Reading a nanobody interface on a helix-turn-helix regulator

The surface this nanobody covers is part greasy and part charged. On one side a phenylalanine, an isoleucine and a methionine offer hydrophobic contact. Beside them runs a stretch rich in glutamate, and further along, a helix presents lysines and a glutamine. The target is a helix-turn-helix transcriptional regulator from Bacteroidota, possibly a single domain of it. Every structure and binding outcome described here is the output of a prediction model, not a laboratory measurement.

Target sequence: MEKEVLLKNLGERIRKIREQKGITQKQLAHTIGKDQQSVQRLETGRVNPSVYYLYEIAKGLEIEVEFLLAMS

Starting nanobody sequence: EVQLVESGGGLVQPGGSLRLSCAASGRTDGISAMGWYRQAPGKGRELVAGILSPGDLKGYADSVKGRFTISRDNAKNTLYLQMNSLRPEDTAVYYCAFNVRLRGGPIGPLIRYWGQGTLVTVSS

Predicted starting complex, target first:
Amino acid sequence: MEKEVLLKNLGERIRKIREQKGITQKQLAHTIGKDQQSVQRLETGRVNPSVYYLYEIAKGLEIEVEFLLAMS
Amino acid sequence: EVQLVESGGGLVQPGGSLRLSCAASGRTDGISAMGWYRQAPGKGRELVAGILSPGDLKGYADSVKGRFTISRDNAKNTLYLQMNSLRPEDTAVYYCAFNVRLRGGPIGPLIRYWGQGTLVTVSS
Repeated sequence: MEKEVLLKNLGERIRKIREQKGITQKQLAHTIGKDQQSVQRLETGRVNPSVYYLYEIAKGLEIEVEFLLAMS
Repeated sequence: EVQLVESGGGLVQPGGSLRLSCAASGRTDGISAMGWYRQAPGKGRELVAGILSPGDLKGYADSVKGRFTISRDNAKNTLYLQMNSLRPEDTAVYYCAFNVRLRGGPIGPLIRYWGQGTLVTVSS
């Protein structure tokens, strides 16, 4: 799988999970000490996130990181 | 404490179907996620399908997408996996898992509970 496709798919999964939990990008960003633009870039596949960033996102969404990575 | 019991595994021919069930008992308040995992002989465990709570967002591994359907019955605290168009590579022990947020625990940790597993064999 090419990097660009993987990052787009990951970003879409994060967006779907966040929206299903009723959380805005701003709220998620605030919970993890980031700004809304950081979350927006991640969700649109424009960032190759660090492992720690993914852990922060998963924690902010109250899920295990593996559910974040494996759900498509 | 949560106890999970899987059922529904067995031997099927390629192209066949099976439906797995996972009955949960005990304290089931605070469920944040539920999932089916599988482990083929000599391989690591992999997530097959999951449902998040609240909102019931579902997700599937690419290898099963379009063939497997995860669902749940909240009134019975039961998780299901409908497996259609089975292939020999789907042969594995299938485990259910529930992630539960403990309200009385230190800092509210997520605890994962596992079932005992149910064997699915797809013979060519």

Residues are numbered sequentially along each chain. In the starting design, binder Ala33 (CDR1), Leu47 (framework) and Leu52 (CDR2) pack against target Phe67, and Leu52 also reaches Ile17, Ile63 and Met71. Binder Leu57 (CDR2) lies over Lys16, Ile17 and Gln20 of the target. In CDR3, Leu110 packs on Glu62 and Ile63, while Arg112 forms a salt bridge with Glu66. This design is the first incumbent; each substitution below is made in the incumbent of the moment.

1. What happens when CDR1 loses a small side chain and CDR2 gains an acid, through Ser32Gly + Ser53Asp? The design is predicted to diminish binding. In the incumbent, Ser32 only grazes target Glu62, and Ser53 uses its backbone to hydrogen-bond Lys21. With both substitutions, neither residue has a reliably modelled position. An acid near Lys21 might look favorable by charge, so the contacts do not explain the loss, and the pair cannot be separated. The incumbent stays.

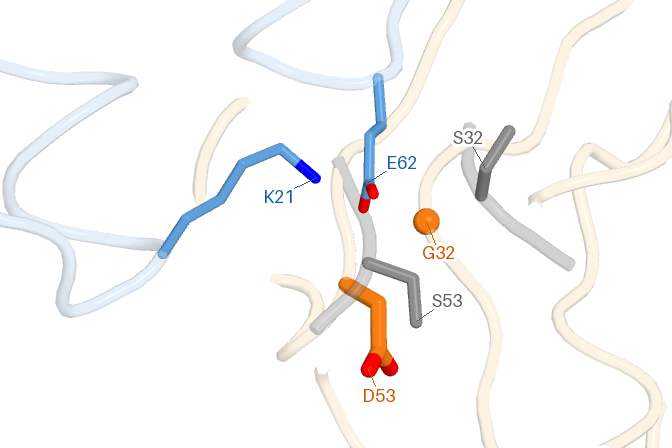
Ser32Gly + Ser53Asp near target Lys21 and Glu62, with the old side chains gray, the new ones orange and the target's residues blue. Each close-up shows one of several predicted models, with close polar atoms joined by dashes; the description keeps to bonds found in a majority of the models.

2. Does CDR2 need the long, charged side chain at position 58, or will Lys58Thr do? Predicted binding is essentially unchanged, and the incumbent is kept. Lys58 makes only a light contact with target Met71, and the shorter Thr58 is not placed with confidence. A plausible reading is that so slight a contact leaves little to lose.

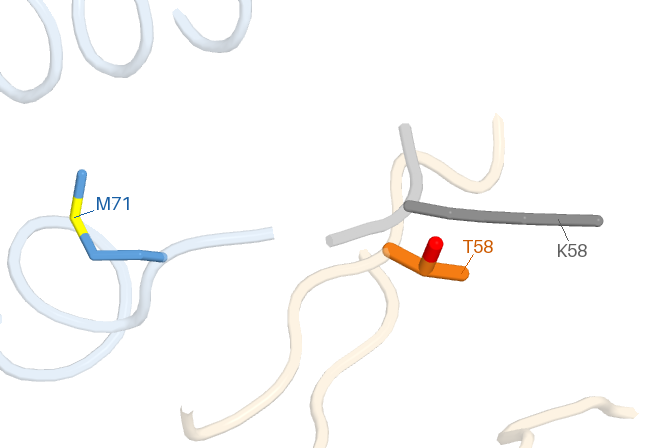
Lys58Thr beside target Met71.

3. Can two CDR2 glycines carry side chains, as in Gly50Ala + Gly59Asn? The modelled interface deteriorates, and the incumbent remains. Gly50 lightly touches Phe67 and Met71 of the target; Gly59 does the same with Met71 and Ser72. Neither replacement settles into a dependable position. Added bulk at these close points may be the problem, though the pair does not show which glycine matters more.

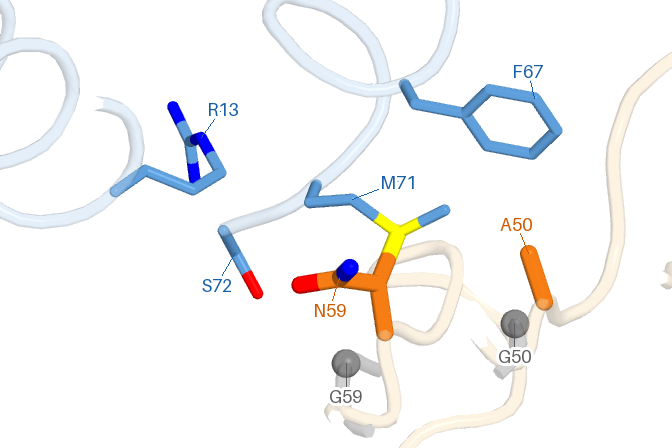
Gly50Ala + Gly59Asn, with target Arg13, Phe67, Met71 and Ser72 drawn.

4. Would larger hydrophobic side chains serve CDR1 and CDR3 better, using Ser32Met + Leu110Phe? This design is predicted to diminish binding, so it is not carried forward. Ser32 has only a glancing contact with target Glu62, whereas Leu110 packs on both Glu62 and Ile63. The model gives no trustworthy position for either new side chain. Extra size may fit poorly here, but the two changes arrive together.

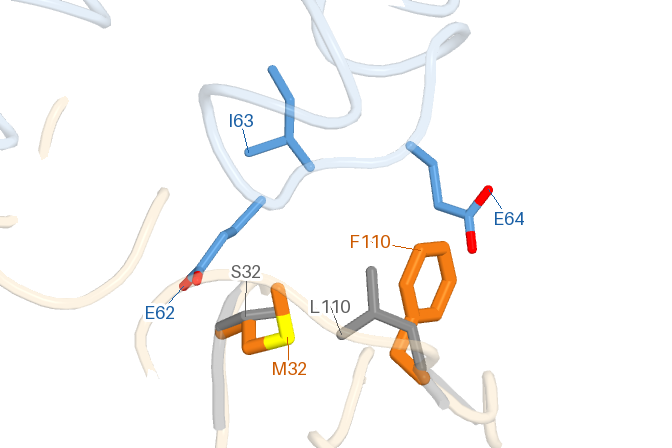
Ser32Met + Leu110Phe laid onto the earlier design's pose, near target Glu62, Ile63 and Glu64.

5. How much depends on the CDR3 arginine if it is shortened while a CDR2 proline becomes acidic, in Pro54Glu + Arg112Ser? Predicted binding holds level, and the incumbent stays. Arg112 gives up its salt bridge with target Glu66, but Ser112 hydrogen-bonds Glu64, and Leu110 now packs on Glu64 too. Glu54 keeps a slight contact with Gln20 and loses the one with Lys21. Elsewhere, Leu52 no longer packs on Ile63, and Ser53 drops its backbone hydrogen bond to Lys21. The new polar contact may partly offset the lost charge pairing.

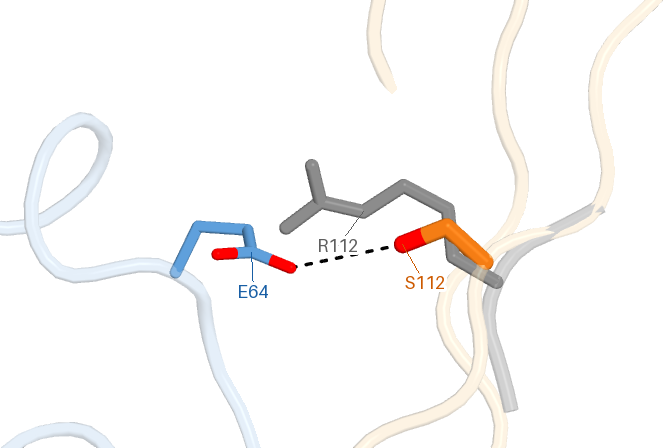
Arg112Ser beside target Glu64, with the old binder laid onto the new pose.

6. What if the CDR3 leucine becomes an acid while a CDR2 glycine is filled, by Gly59Asn + Leu110Glu? The modelled interface deteriorates, and the incumbent is retained. Leu110 had packed on target Glu62 and Ile63, while Gly59 brushed Met71 and Ser72; both replacements lack a settled position. A negative charge beside Glu62 would be expected to repel, but Gly59Asn may contribute as well.

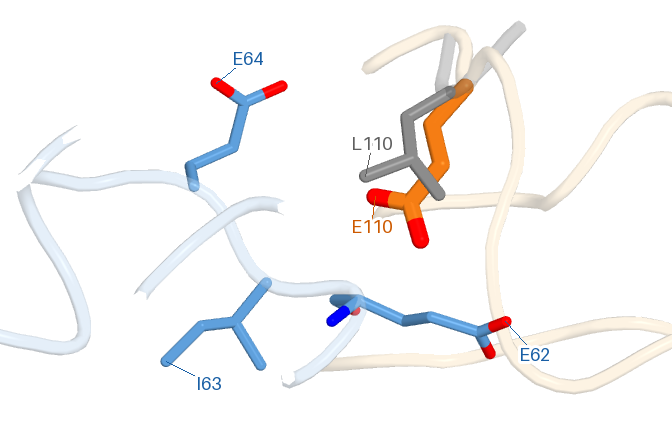
Leu110Glu laid onto the earlier design's pose, near target Glu62, Ile63 and Glu64.

7. Can an aromatic ring at CDR1 improve on a small methyl group, in Ala33Phe + Asn99Ser? The design comes out about even with the incumbent, which stays. Phe33 still packs on target Phe67, as Ala33 did. Ser99 keeps a light touch on Glu64 but loses the one on Phe67. Tyr60 gains a backbone-to-backbone hydrogen bond with Ser72, while Leu47 loses its packing on Phe67 and Ser53 its backbone bond to Lys21. These gains and losses may roughly cancel.

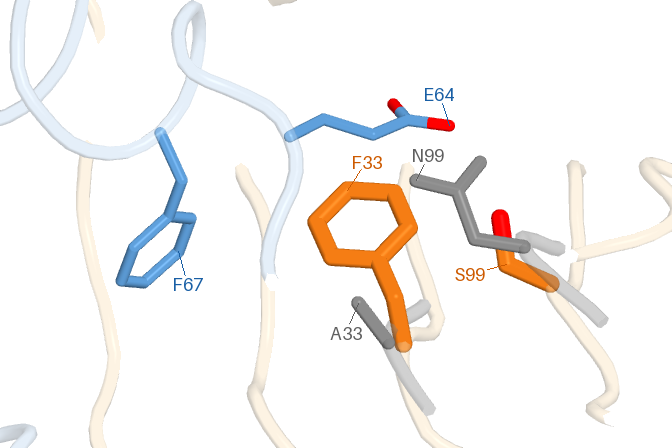
Ala33Phe + Asn99Ser near target Glu64 and Phe67.

8. Is a neutral side chain enough at CDR3 position 101 when its neighbor in the interface turns aromatic, as in Arg101Gln + Leu110Phe? This pair is predicted to diminish binding, and the incumbent holds its place. Arg101 lightly touches target Glu62, and Leu110 packs on Glu62 and Ile63. Neither new residue is modelled with confidence. Losing a positive charge near Glu62 could hurt, but so could the bulk at 110.

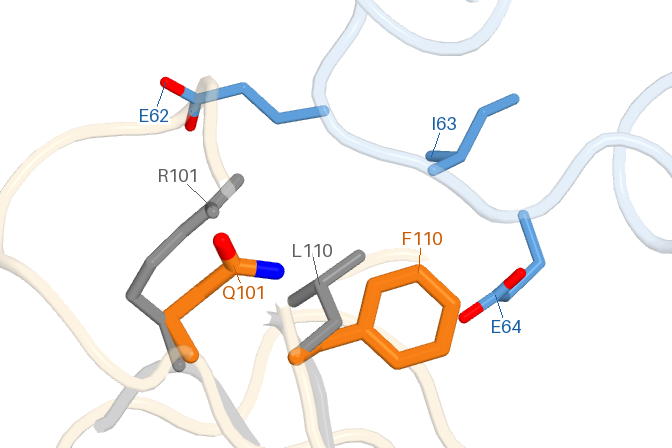
Arg101Gln + Leu110Phe laid onto the earlier design's pose, near target Glu62, Ile63 and Glu64.

9. What do two conservative changes facing the same glutamate achieve, with Ser32Thr + Arg101Lys? The modelled interface improves, and this design becomes the incumbent. Thr32 packs on target Glu62, and its side chain hydrogen-bonds that residue's backbone, where Ser32 had only grazed it. Lys101 packs on Glu62 and forms a salt bridge with it. Ile107 now packs on Thr31 and Lys59, although Leu52 loses Ile63. Firmer polar and charged contacts with Glu62 probably help, with credit shared between the two substitutions.

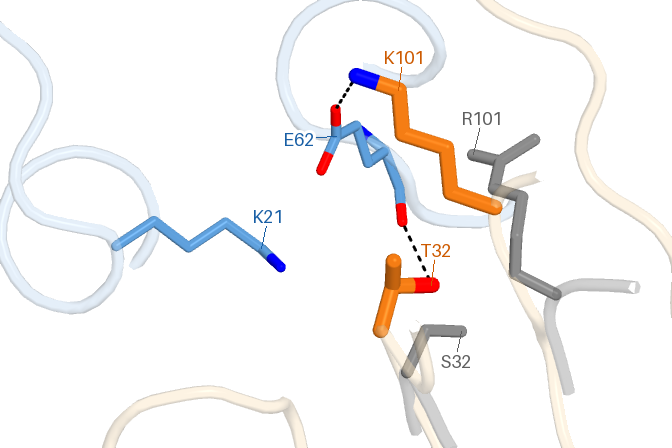
Ser32Thr + Arg101Lys near target Lys21 and Glu62.

10. Would a larger, aromatic residue suit the CDR3 tip, in Ile107Tyr? Predicted binding barely moves, so the incumbent is unchanged. Ile107 packs on target Thr31, Ile32 and Lys59; Tyr107 retains only Lys59. Leu110 also loses its packing on Glu62. The contact list shrinks without a matching drop in the prediction, which suggests that this edge of the interface is tolerant.

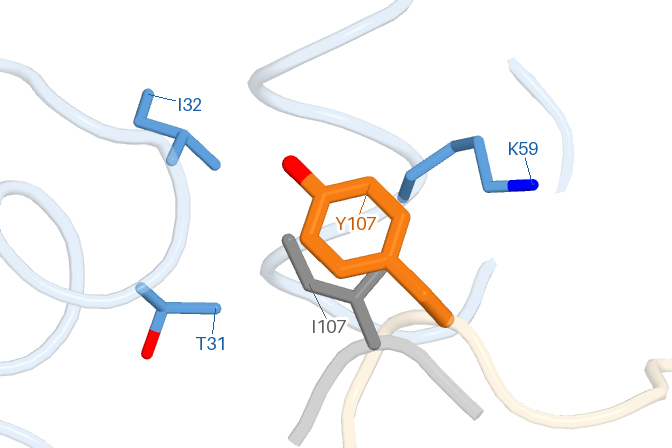
Ile107Tyr near target Thr31, Ile32 and Lys59.

11. Can CDR2 take a long charged side chain in place of a glycine, while a CDR3 proline turns polar, in Gly50Arg + Pro106Asn? The design is predicted to diminish binding severely, and it is set aside. Gly50 sits lightly against target Phe67 and Met71, and Pro106 packs on Thr31; neither replacement has a dependable pose. A bulky charge against that greasy pair is a likely culprit, though Pro106Asn cannot be cleared.

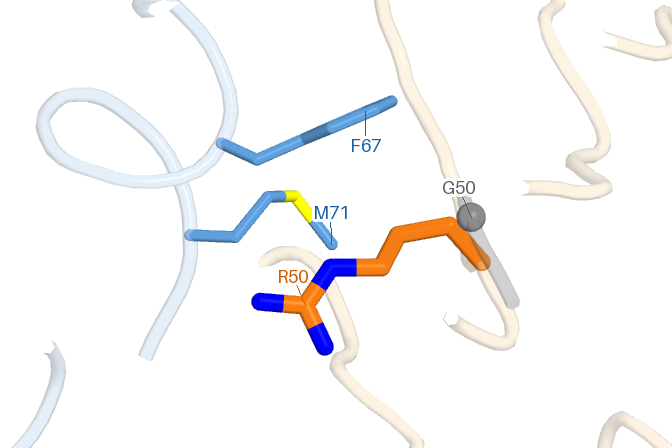
Gly50Arg near target Phe67 and Met71.

12. Does trimming one carbon from the CDR3 tip matter, in Ile107Val? The prediction stays flat, and so does the choice of incumbent. Val107 has only light contacts with target Thr31 and Lys59, where Ile107 packed on both and on Ile32. Pro54 also stops packing on Lys21. The smaller side chain reaches less, apparently at little cost.

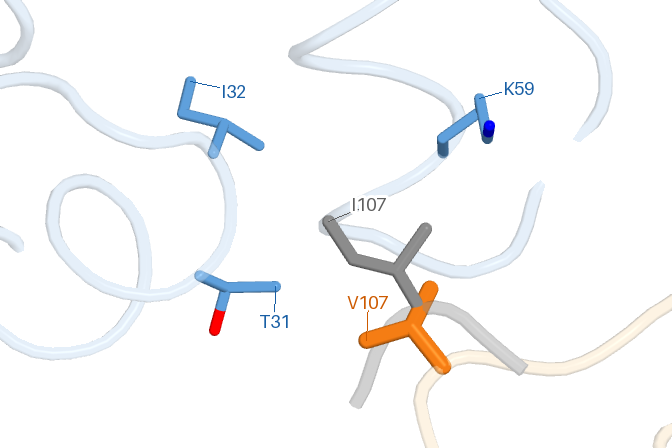
Ile107Val near target Thr31, Ile32 and Lys59.

13. Is a small hydroxyl enough at CDR2 position 58, in Lys58Ser? Again there is no meaningful predicted change, and the incumbent remains. Lys58 lightly touches target Met71 and Ser72; Ser58 does likewise and also grazes Arg13. Pro54 loses its packing on Lys21. Contacts this light at position 58 may simply carry little weight.

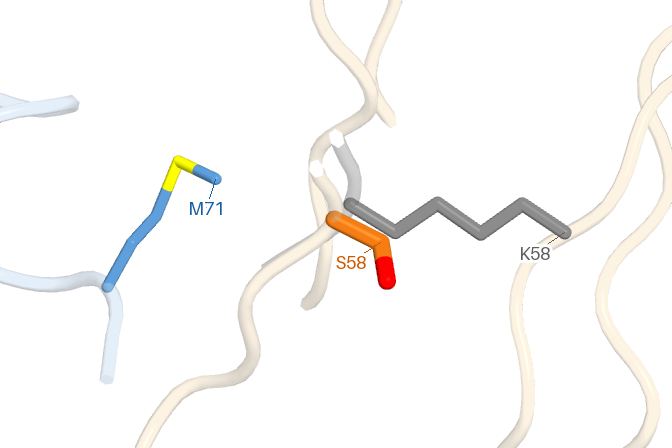
Lys58Ser beside target Met71.

14. What if a CDR2 leucine becomes polar and the CDR3 proline becomes basic, in Leu57Thr + Pro106Arg? The design is predicted to bind about as well as the incumbent, which is kept. Thr57 still packs on target Lys16 but no longer on Ile17. Arg106 trades packing on Thr31 for a slight contact with Glu62, and Leu52 regains Ile63. That recovered hydrophobic contact may compensate for the one lost at 57.

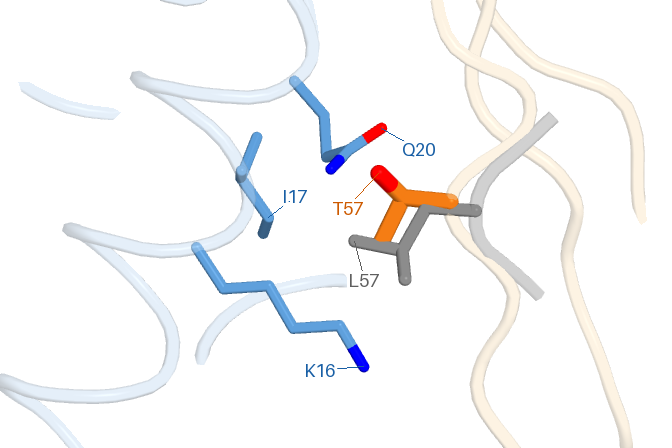
Leu57Thr near target Lys16, Ile17 and Gln20.

15. Can a single CDR3 change from an amide to a hydroxyl with a methyl group matter, in Asn99Thr? The modelled interface improves, and this design becomes the incumbent. The contacts do not say why: Thr99 only lightly touches target Glu64, Asn99's slight contact with Phe67 disappears, and Pro54 no longer packs on Lys21. Because the substitution stands alone, the predicted gain belongs to it, even without a visible cause.

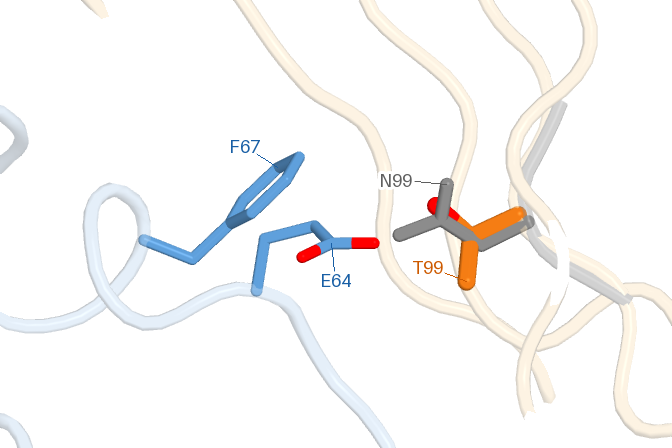
Asn99Thr near target Glu64 and Phe67.

16. How do two valines fare, one enlarging a CDR1 side chain and the other trimming a CDR2 one, in Ala33Val + Leu57Val? Together they are predicted to boost binding strongly, and the design becomes the incumbent. Val33 packs on target Ile63 as well as Phe67. Val57 keeps Lys16, Ile17 and Gln20 and adds a backbone hydrogen bond to Gln20. Asp56 bonds Gln20 through both backbone and side chain, and the backbone of Lys58 bonds Arg13. Leu47 loses its packing on Phe67 and Met71, and Ser53 its backbone bond to Lys21. The added hydrogen bonds and hydrophobic contact plausibly outweigh those losses, but the two valines cannot be credited separately.

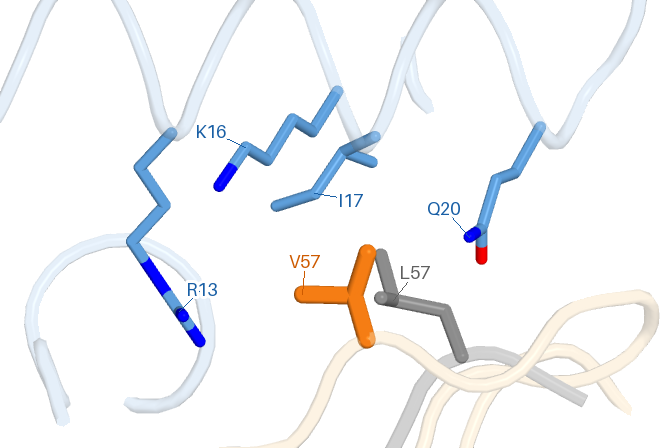
Leu57Val near target Arg13, Lys16, Ile17 and Gln20.

17. With valine now in CDR1, does a larger ring do better there, alongside a basic CDR3 residue, in Val33Phe + Pro106Lys? Predicted binding falls sharply, and the incumbent stays. Phe33 packs on target Phe67 but not on Ile63, and Lys106 finds no lasting contact. Thr32 loses both its packing and its hydrogen bond at Glu62, and Asp56 loses its backbone bond to Gln20. New packing by Leu47 on Met71, Leu52 on Ile63 and Val57 on Phe67 does not make up for this. The larger ring may disturb neighboring contacts, though Pro106Lys is also present.

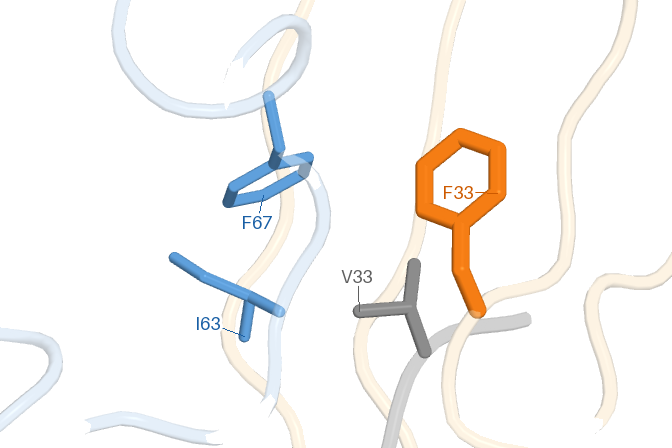
Val33Phe near target Ile63 and Phe67.

18. What remains if CDR3 swaps its leucine for an acid and its arginine for glycine, in Leu110Asp + Arg112Gly? The modelled interface deteriorates drastically, and the incumbent is retained. Leu110 had packed on target Glu62 and Ile63, while Arg112 made salt bridges with Glu64 and Glu66. Neither replacement is confidently placed. Adding negative charge and removing positive charge beside three glutamates is a likely reason, with the two effects inseparable.

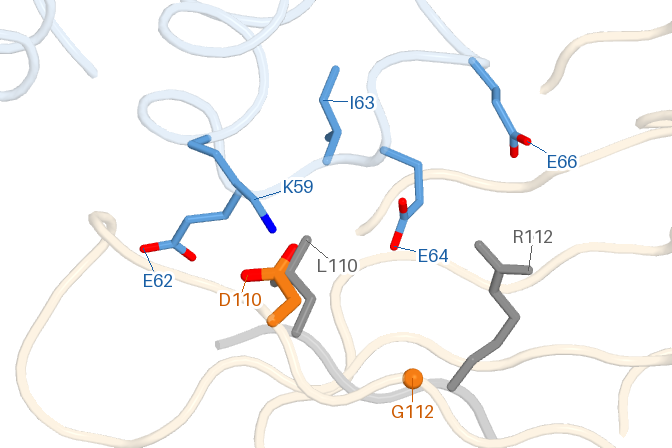
Leu110Asp + Arg112Gly near target Lys59, Glu62, Ile63, Glu64 and Glu66.

The best design overall is therefore the one that gained Val33 and Val57, built on Thr32, Lys101 and Thr99. It is predicted to bind far better than the starting design, and its modelled interface is confident.

Final nanobody sequence: EVQLVESGGGLVQPGGSLRLSCAASGRTDGITVMGWYRQAPGKGRELVAGILSPGDVKGYADSVKGRFTISRDNAKNTLYLQMNSLRPEDTAVYYCAFTVKLRGGPIGPLIRYWGQGTLVTVSS

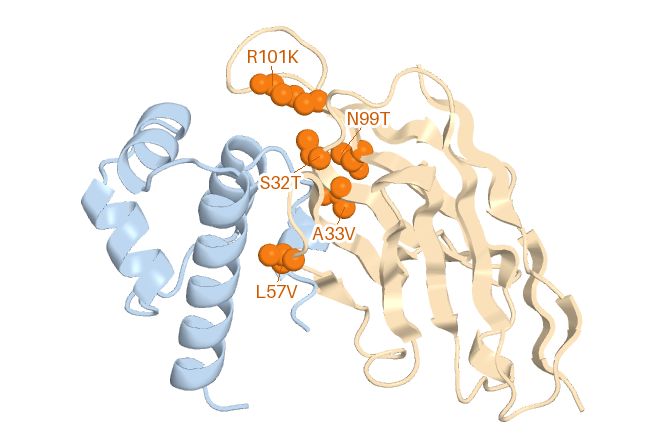
The whole final complex, with the target pale blue, the binder pale orange and the side chains that differ from the start shown as orange spheres.

What does this target want from a binder? The predictions favor a compact hydrophobic residue at position 33, over target Ile63 and Phe67. Valine appears in the strongest design; phenylalanine is level with alanine in one pairing and part of a sharp loss in another. At 57, valine covers Lys16, Ile17 and Gln20 while its backbone bonds Gln20, but its share of the gain is not isolated, and threonine is tolerated in one pair.

Around Glu62, Thr32 and Lys101 supply a hydrogen bond and a salt bridge. At 110, leucine is the safest choice: phenylalanine, glutamate and aspartate all appear only in designs with poorer predictions, though always with a partner change. Arg112 suits Glu64 and Glu66 by charge, yet serine is tolerated in one combination, so it looks useful rather than proven essential. Thr99 is favored on its own evidence, and in the final model it packs on and hydrogen-bonds Glu64.

Positions 58 and 107 are forgiving of the single substitutions tried. The predictions advise against filling Gly50 or Gly59, and against placing acids at 110 beside the glutamates, with the caution that each of these was tested only in company.